# Minibinder mutations against MoaD

The target is molybdenum cofactor biosynthesis protein MoaD, from unclassified Gammaproteobacteria.

Target sequence: MSTVTVWIPPALRGFVDGAHEMKVEASDVSSALAAVGRDHAGFLNRVLAPDGTLRPLVNIYVDEDNIRELQGLETPLADGRSVAIIPAIAGG

Starting binder sequence: SIADELRREKRRILRLLVRLQKEAHELIAEAEKEKSSVIRRRKVSFFVAPLKIIQALDPKVRKIEIKD

Backbone model:
Amino acid sequence: MSTVTVWIPPALRGFVDGAHEMKVEASDVSSALAAVGRDHAGFLNRVLAPDGTLRPLVNIYVDEDNIRELQGLETPLADGRSVAIIPAIAGG
Amino acid sequence: SIADELRREKRRILRLLVRLQKEAHELIAEAEKEKSSVIRRRKVSFFVAPLKIIQALDPKVRKIEIKD
Repeated sequence: MSTVTVWIPPALRGFVDGAHEMKVEASDVSSALAAVGRDHAGFLNRVLAPDGTLRPLVNIYVDEDNIRELQGLETPLADGRSVAIIPAIAGG
Repeated sequence: SIADELRREKRRILRLLVRLQKEAHELIAEAEKEKSSVIRRRKVSFFVAPLKIIQALDPKVRKIEIKD
């Protein structure tokens, strides 16, 4: 278990009582998302598809690294890491 | 070493790109509060443009958008 800070994008703040950031205990990205969603119904549905995979237009960064370049939702977390949930803007 | 310095500089730039995406989303959210639909669309469009540019630099973001 590591203490990490999860940054909540403005579009999702309504699901987490307006929080901009949440500190959670988690060993990997998937458990960090679950910890945020534990008391906040609907949050996980906005980030994860029904099959449990990350939605295509949602990106997650652990510090400066996109988890799609790492181990995805199984990316391990160390103490003090920042997990940023950042929606992508579709095409143009 | 030179390699270590270049890696530190690259990571610094990458941290700035994540921070800029956060800031762009904050500005877009503030713009969405505009009551006039014409002014709202102009403000949102103004901040979406740089966000698209920043996200185009991340090949994982661009690859996913192409598929969908």

All structures and binding effects here are computed predictions, not measurements.

## V61P

Introducing V61P into the binder is predicted to keep its affinity for the target. V61, in helix 2, only grazes target N59, Y61 and N66. The proline rests against target P56, while binder D58 gains a hydrogen bond to target N59 and binder P59 meets target N66 and R68. These new contacts bring no clear benefit, so the starting design remains the current lead.

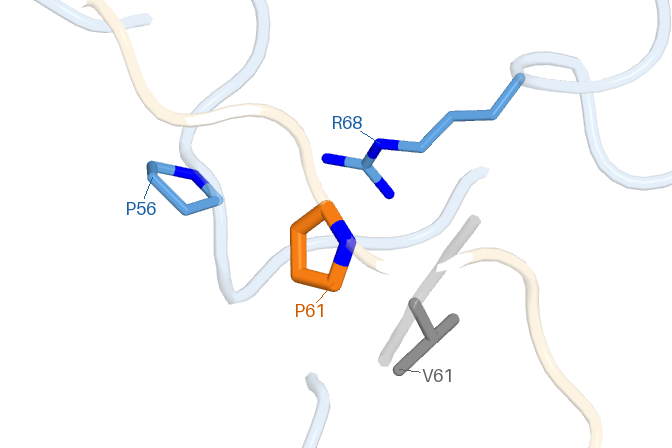
V61P near target P56 and R68, with the old binder laid onto the new pose, the old side chain gray, the new one orange and target residues blue. In every panel, a dashed line is a polar contact in that particular model; the discussion ignores those that don't recur across predictions.

## K22E

The affinity prediction for K22E is a steep decline from the current lead. K22, in helix 1, lies against target W7, whereas the variant cannot be placed reliably on the target. Lysine's long, positively charged side chain suits an aromatic ring, and a shorter, negative glutamate is probably a poor substitute. K22 stays.

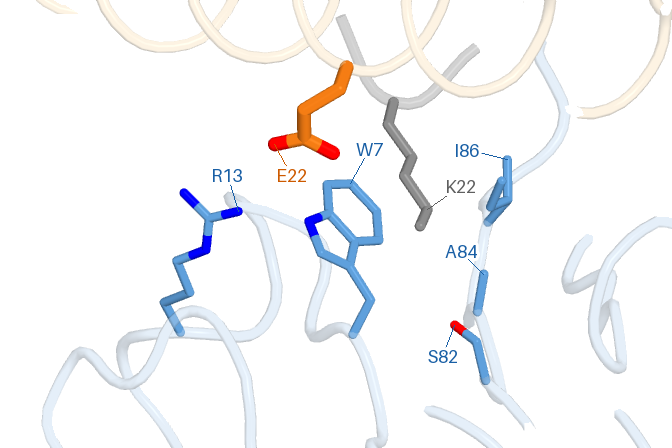
K22E laid onto the earlier design's pose, near target W7, R13 and I86.

## Q21P

In silico, Q21P should sharply lower affinity for the target. Q21, in helix 1, hydrogen-bonds to target Y61 and sits against target I86. With proline, no dependable binding arrangement emerges. Proline lacks the side-chain amide and tends to break helices, and either effect could contribute. The mutation is dropped.

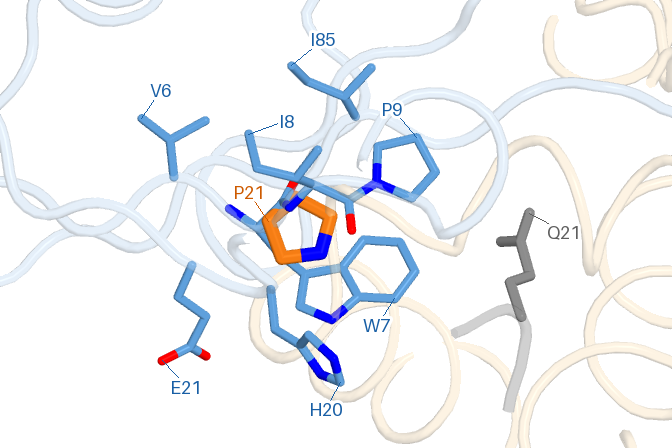
Q21P laid onto the earlier design's pose, near target W7, P9 and H20.

## I64V and E65D

If the binder takes on I64V and E65D, its predicted engagement with the target is preserved. Both lie in the loop after helix 2. I64 leans on target R68, while the smaller valine just brushes target L57. E65 skims target I89, and aspartate finds no lasting partner. Binder K60 also gains contact with target N66. These loop positions seem to contribute little, and the current lead is unchanged.

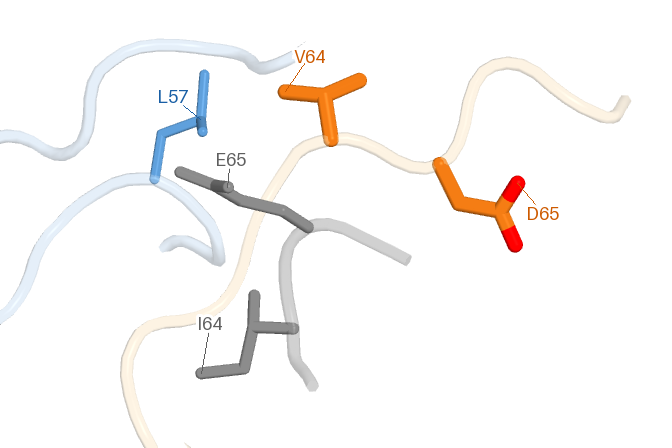
I64V and E65D with target L57, the old binder laid onto the new pose.

## R15I and Q55N

The variant with R15I and Q55N is modelled as a much worse binder than the current lead. In helix 1, isoleucine keeps R15's contact with target E64 but loses the salt bridge. In helix 2, Q55 hydrogen-bonds to the backbone of target P87 and I89 and touches target A88, whereas asparagine, one carbon shorter, hardly reaches this loop. Binder R62 gains contacts with target Y61 and the E64 backbone, which do not make up the difference. Either mutation could be responsible, and neither is kept.

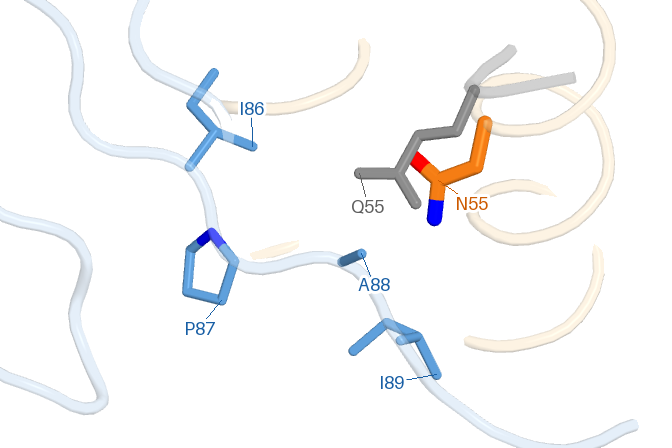
Q55N beside target P87, A88 and I89.

## Q21R and E65V

Owing to Q21R and E65V, the complex is expected to weaken greatly. The variant has no trustworthy placement on the target. Binder E65 makes only a glancing contact with target I89, so suspicion falls on position 21, where a long, charged arginine may not fit by target Y61 and I86. The pair cannot establish this, and both mutations are dropped.

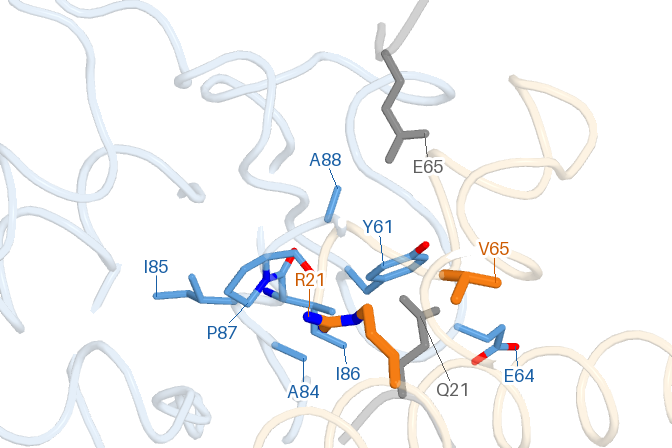
Q21R and E65V laid onto the earlier design's pose, with target Y61, E64, I86 and A88.

## R11Y and E26D

Introducing R11Y and E26D into helix 1 lowers the binder's predicted affinity. Tyrosine still touches target E64 but, being neutral, gives up R11's salt bridges to target E64 and D65. Aspartate keeps E26's salt bridge to target R13, but the shorter side chain no longer rests on target W7. Either loss could explain the decline, and the current lead stands.

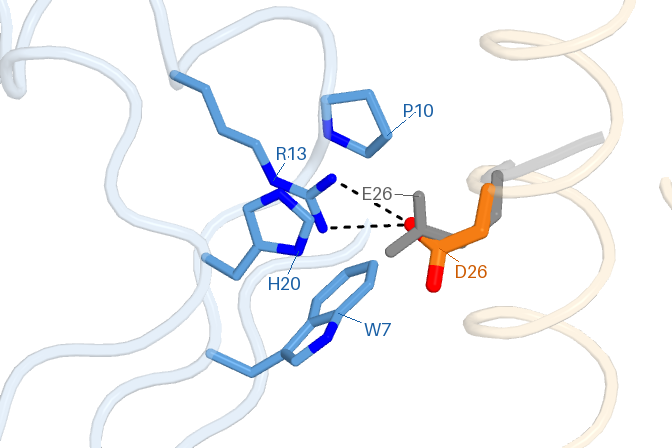
E26D with target W7, P10, R13 and H20.

## R15L and I64A

The affinity prediction for R15L with I64A shows no real departure from the current lead. Leucine trades R15's salt bridge for simple packing against target D63 and E64, and alanine loses I64's contact with target R68. Elsewhere, binder R62 meets target P56 and binder V18 leaves target E64. The R15 salt bridge thus looks dispensable, which points toward Q55N as the trouble in the R15I and Q55N variant, although isoleucine may behave differently from leucine. Neither mutation is adopted.

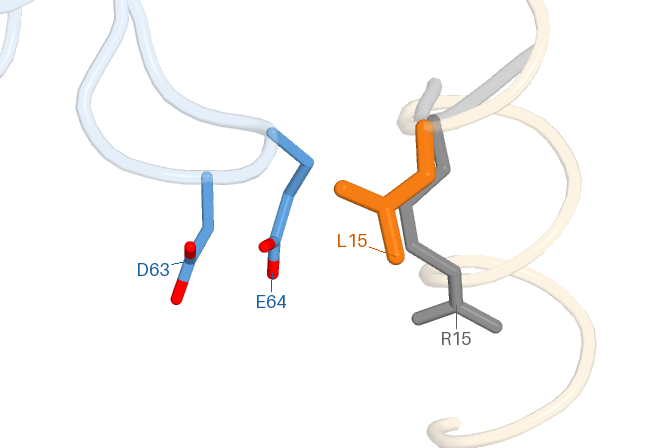
R15L beside target D63 and E64.

## E32K and S45G

In silico, E32K and S45G together should raise affinity for the target. Neither position 32 in helix 1 nor position 45 in helix 2 holds a stable target contact, before or after. Binder R62 gains a hydrogen bond to the backbone of target E64, while binder V18 loses contact with that residue and binder D58 loses its hydrogen bond to target Y61. The contacts do not explain the gain, which cannot be assigned to either mutation alone. Both are carried forward in the new lead.

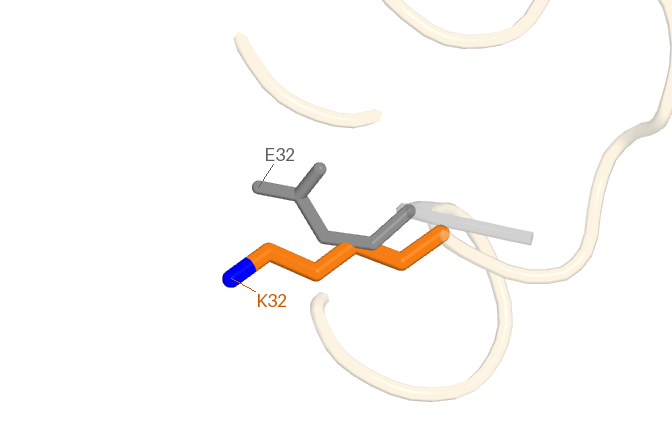
E32K, with no target residue close enough to be drawn.

## H25Q and E26D

If the binder takes on H25Q and E26D, its engagement with the target is expected to be impaired. H25, in helix 1, nestles against target P10 and P87 and hydrogen-bonds to the P87 backbone. Glutamine keeps that bond and the P10 contact, but swaps packing against P87 for target W7. Aspartate again retains the salt bridge to target R13 without touching W7, and binder D58 slips off target Y61. E26D is common to two weaker variants but is isolated in neither, and histidine's flat ring may also suit the prolines better. The pair is dropped.

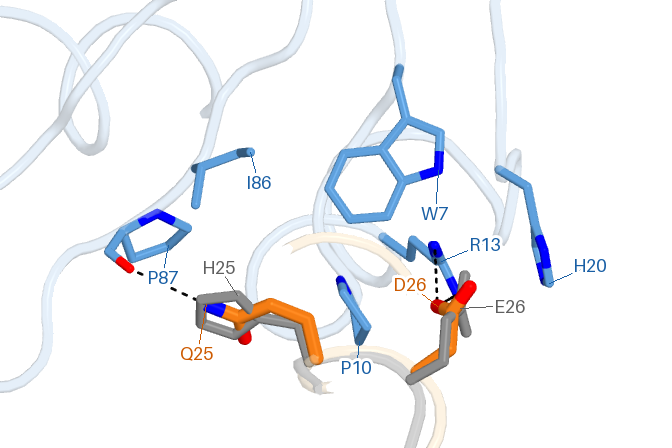
H25Q and E26D with target W7, P10, R13 and P87.

## E26M

The E26M variant is predicted to be a far worse binder than the current lead. Methionine touches target W7, P10 and R13 but cannot form glutamate's salt bridge, and the binder shifts on the target. Binder R62 loses its bond to the target E64 backbone. Binder D58 exchanges packing against target Y61 for hydrogen bonds to target Y61 and N66, close to the like charge of target E69. The lost bridge or the displacement could account for the drop. E26 stays.

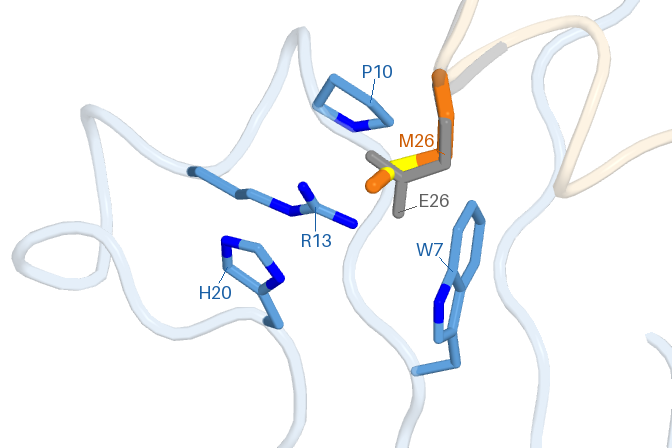
E26M among target W7, P10, R13 and H20.

## E26K

With E26K, the modelled complex stays about as strong as before. Lysine only brushes target W7 and P10 and makes no salt bridge to target R13. That bridge therefore appears nonessential, and the E26M penalty more plausibly reflects a hydrophobic side chain drawing the binder out of position. Lost W7 contact likewise becomes a doubtful explanation for the E26D variants. The current lead keeps E26.

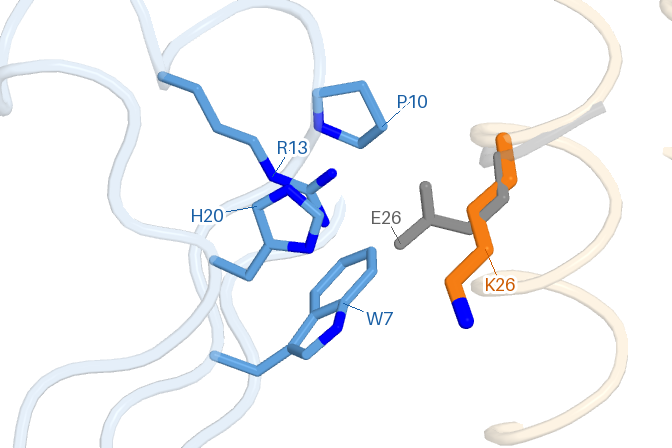
E26K near target W7, P10, R13 and H20.

## K22P

Introducing K22P into the binder greatly lowers its computed affinity. Proline still meets target W7, but the binder moves. Binder Q21 loses its hydrogen bond to target Y61, binder V18 and R19 replace R11 and L14 against target E64, and binder R15 gains a salt bridge to target D65. A proline within helix 1 probably distorts it, disturbing contacts several turns away. The mutation is not kept.

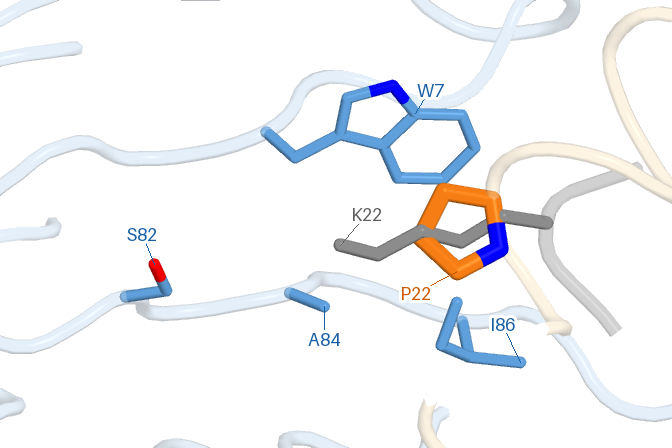
K22P with target W7, S82, A84 and I86.

## R62M

The affinity prediction for R62M is an improvement over the current lead. R62, in helix 2, lies against target Y61 and hydrogen-bonds to the backbone of target E64. Methionine instead rests on target E69, and binder D58 regains its hydrogen bond to target Y61. The smaller, uncharged side chain may fit along the carbon portion of E69 while leaving D58 room to make that bond. R62M joins E32K and S45G in the current lead.

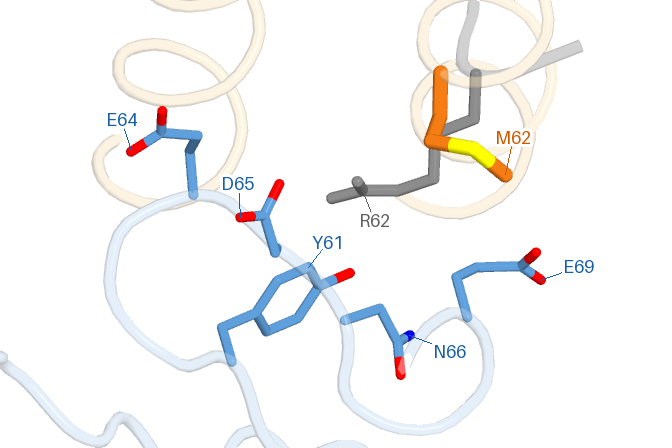
R62M with target Y61, E64, N66 and E69.

## K22Y

In silico, K22Y should lower affinity for the target by a wide margin. Tyrosine keeps lysine's contact with target W7, reaches target I86, and hydrogen-bonds to target R13 and the backbone of target I8 and H20. These added contacts do not explain the decline. The ring's bulk may be costly, or the positive charge may matter, since K22E and K22P also remove it. Lysine is retained.

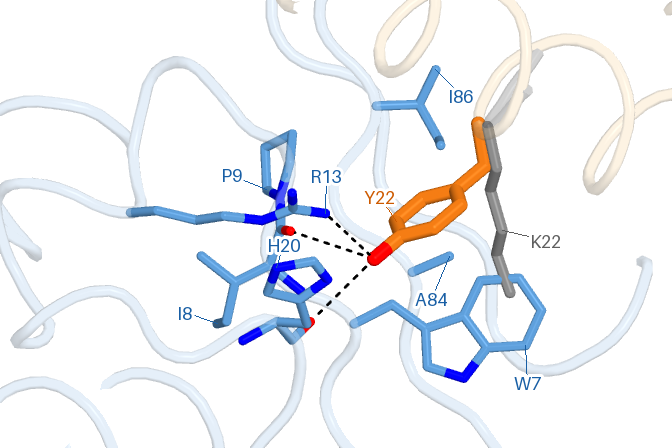
K22Y with target W7, I8, R13, H20 and I86.

## L14F and Q55E

If the binder takes on L14F and Q55E, its predicted engagement with the target is severely impaired. In helix 1, phenylalanine touches target E64 as L14 does. Glutamate at position 55 contacts target A88 and I89 and keeps the I89 backbone hydrogen bond, but loses the one to target P87. Binder D58 also stops packing against target Y61. A charged glutamate cannot donate a hydrogen bond to a backbone carbonyl as glutamine can, which is a plausible cause, though L14F may contribute. Neither is kept.

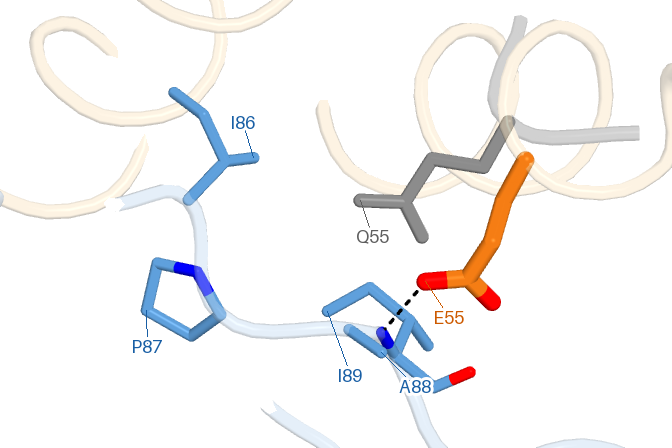
Q55E beside target I86, P87, A88 and I89.

## Final design

The best design carries E32K, S45G and R62M. It is predicted to bind far better than the starting binder, and its interface is modelled with confidence.

Final binder sequence: SIADELRREKRRILRLLVRLQKEAHELIAEAKKEKSSVIRRRKVGFFVAPLKIIQALDPKVMKIEIKD

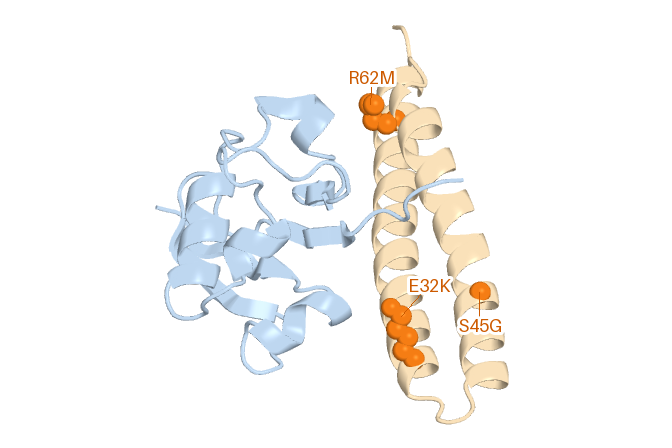
The whole final complex, with the target pale blue, the binder pale orange and the changes E32K, S45G and R62M as orange spheres.

## What the predictions favor

On helix 1, the predictions favor lysine at position 22 against target W7, glutamine at 21 bonding to target Y61 and, less certainly, histidine at 25 against target P10 and P87. Binder R11, L14 and R15 cover target E64, although position 15 does not appear to need its charge. Position 26 accepts glutamate or lysine, both long and charged.

On helix 2, binder L51 and K52 cover target I89, and position 55 appears to need glutamine's reach and amide to bond with the backbone of both target P87 and I89. Methionine is preferred to arginine at position 62, with binder D58 bonding to target Y61. E32K and S45G are favored as a pair without direct contacts, while binder positions 61, 64 and 65 tolerate some change.

The predictions argue against proline at binder positions 21 and 22, glutamate or tyrosine at 22, and methionine at 26. Paired mutations also cast doubt on arginine at 21, aspartate at 26, and asparagine or glutamate at 55. Extra contacts alone are no reason to expect tighter binding.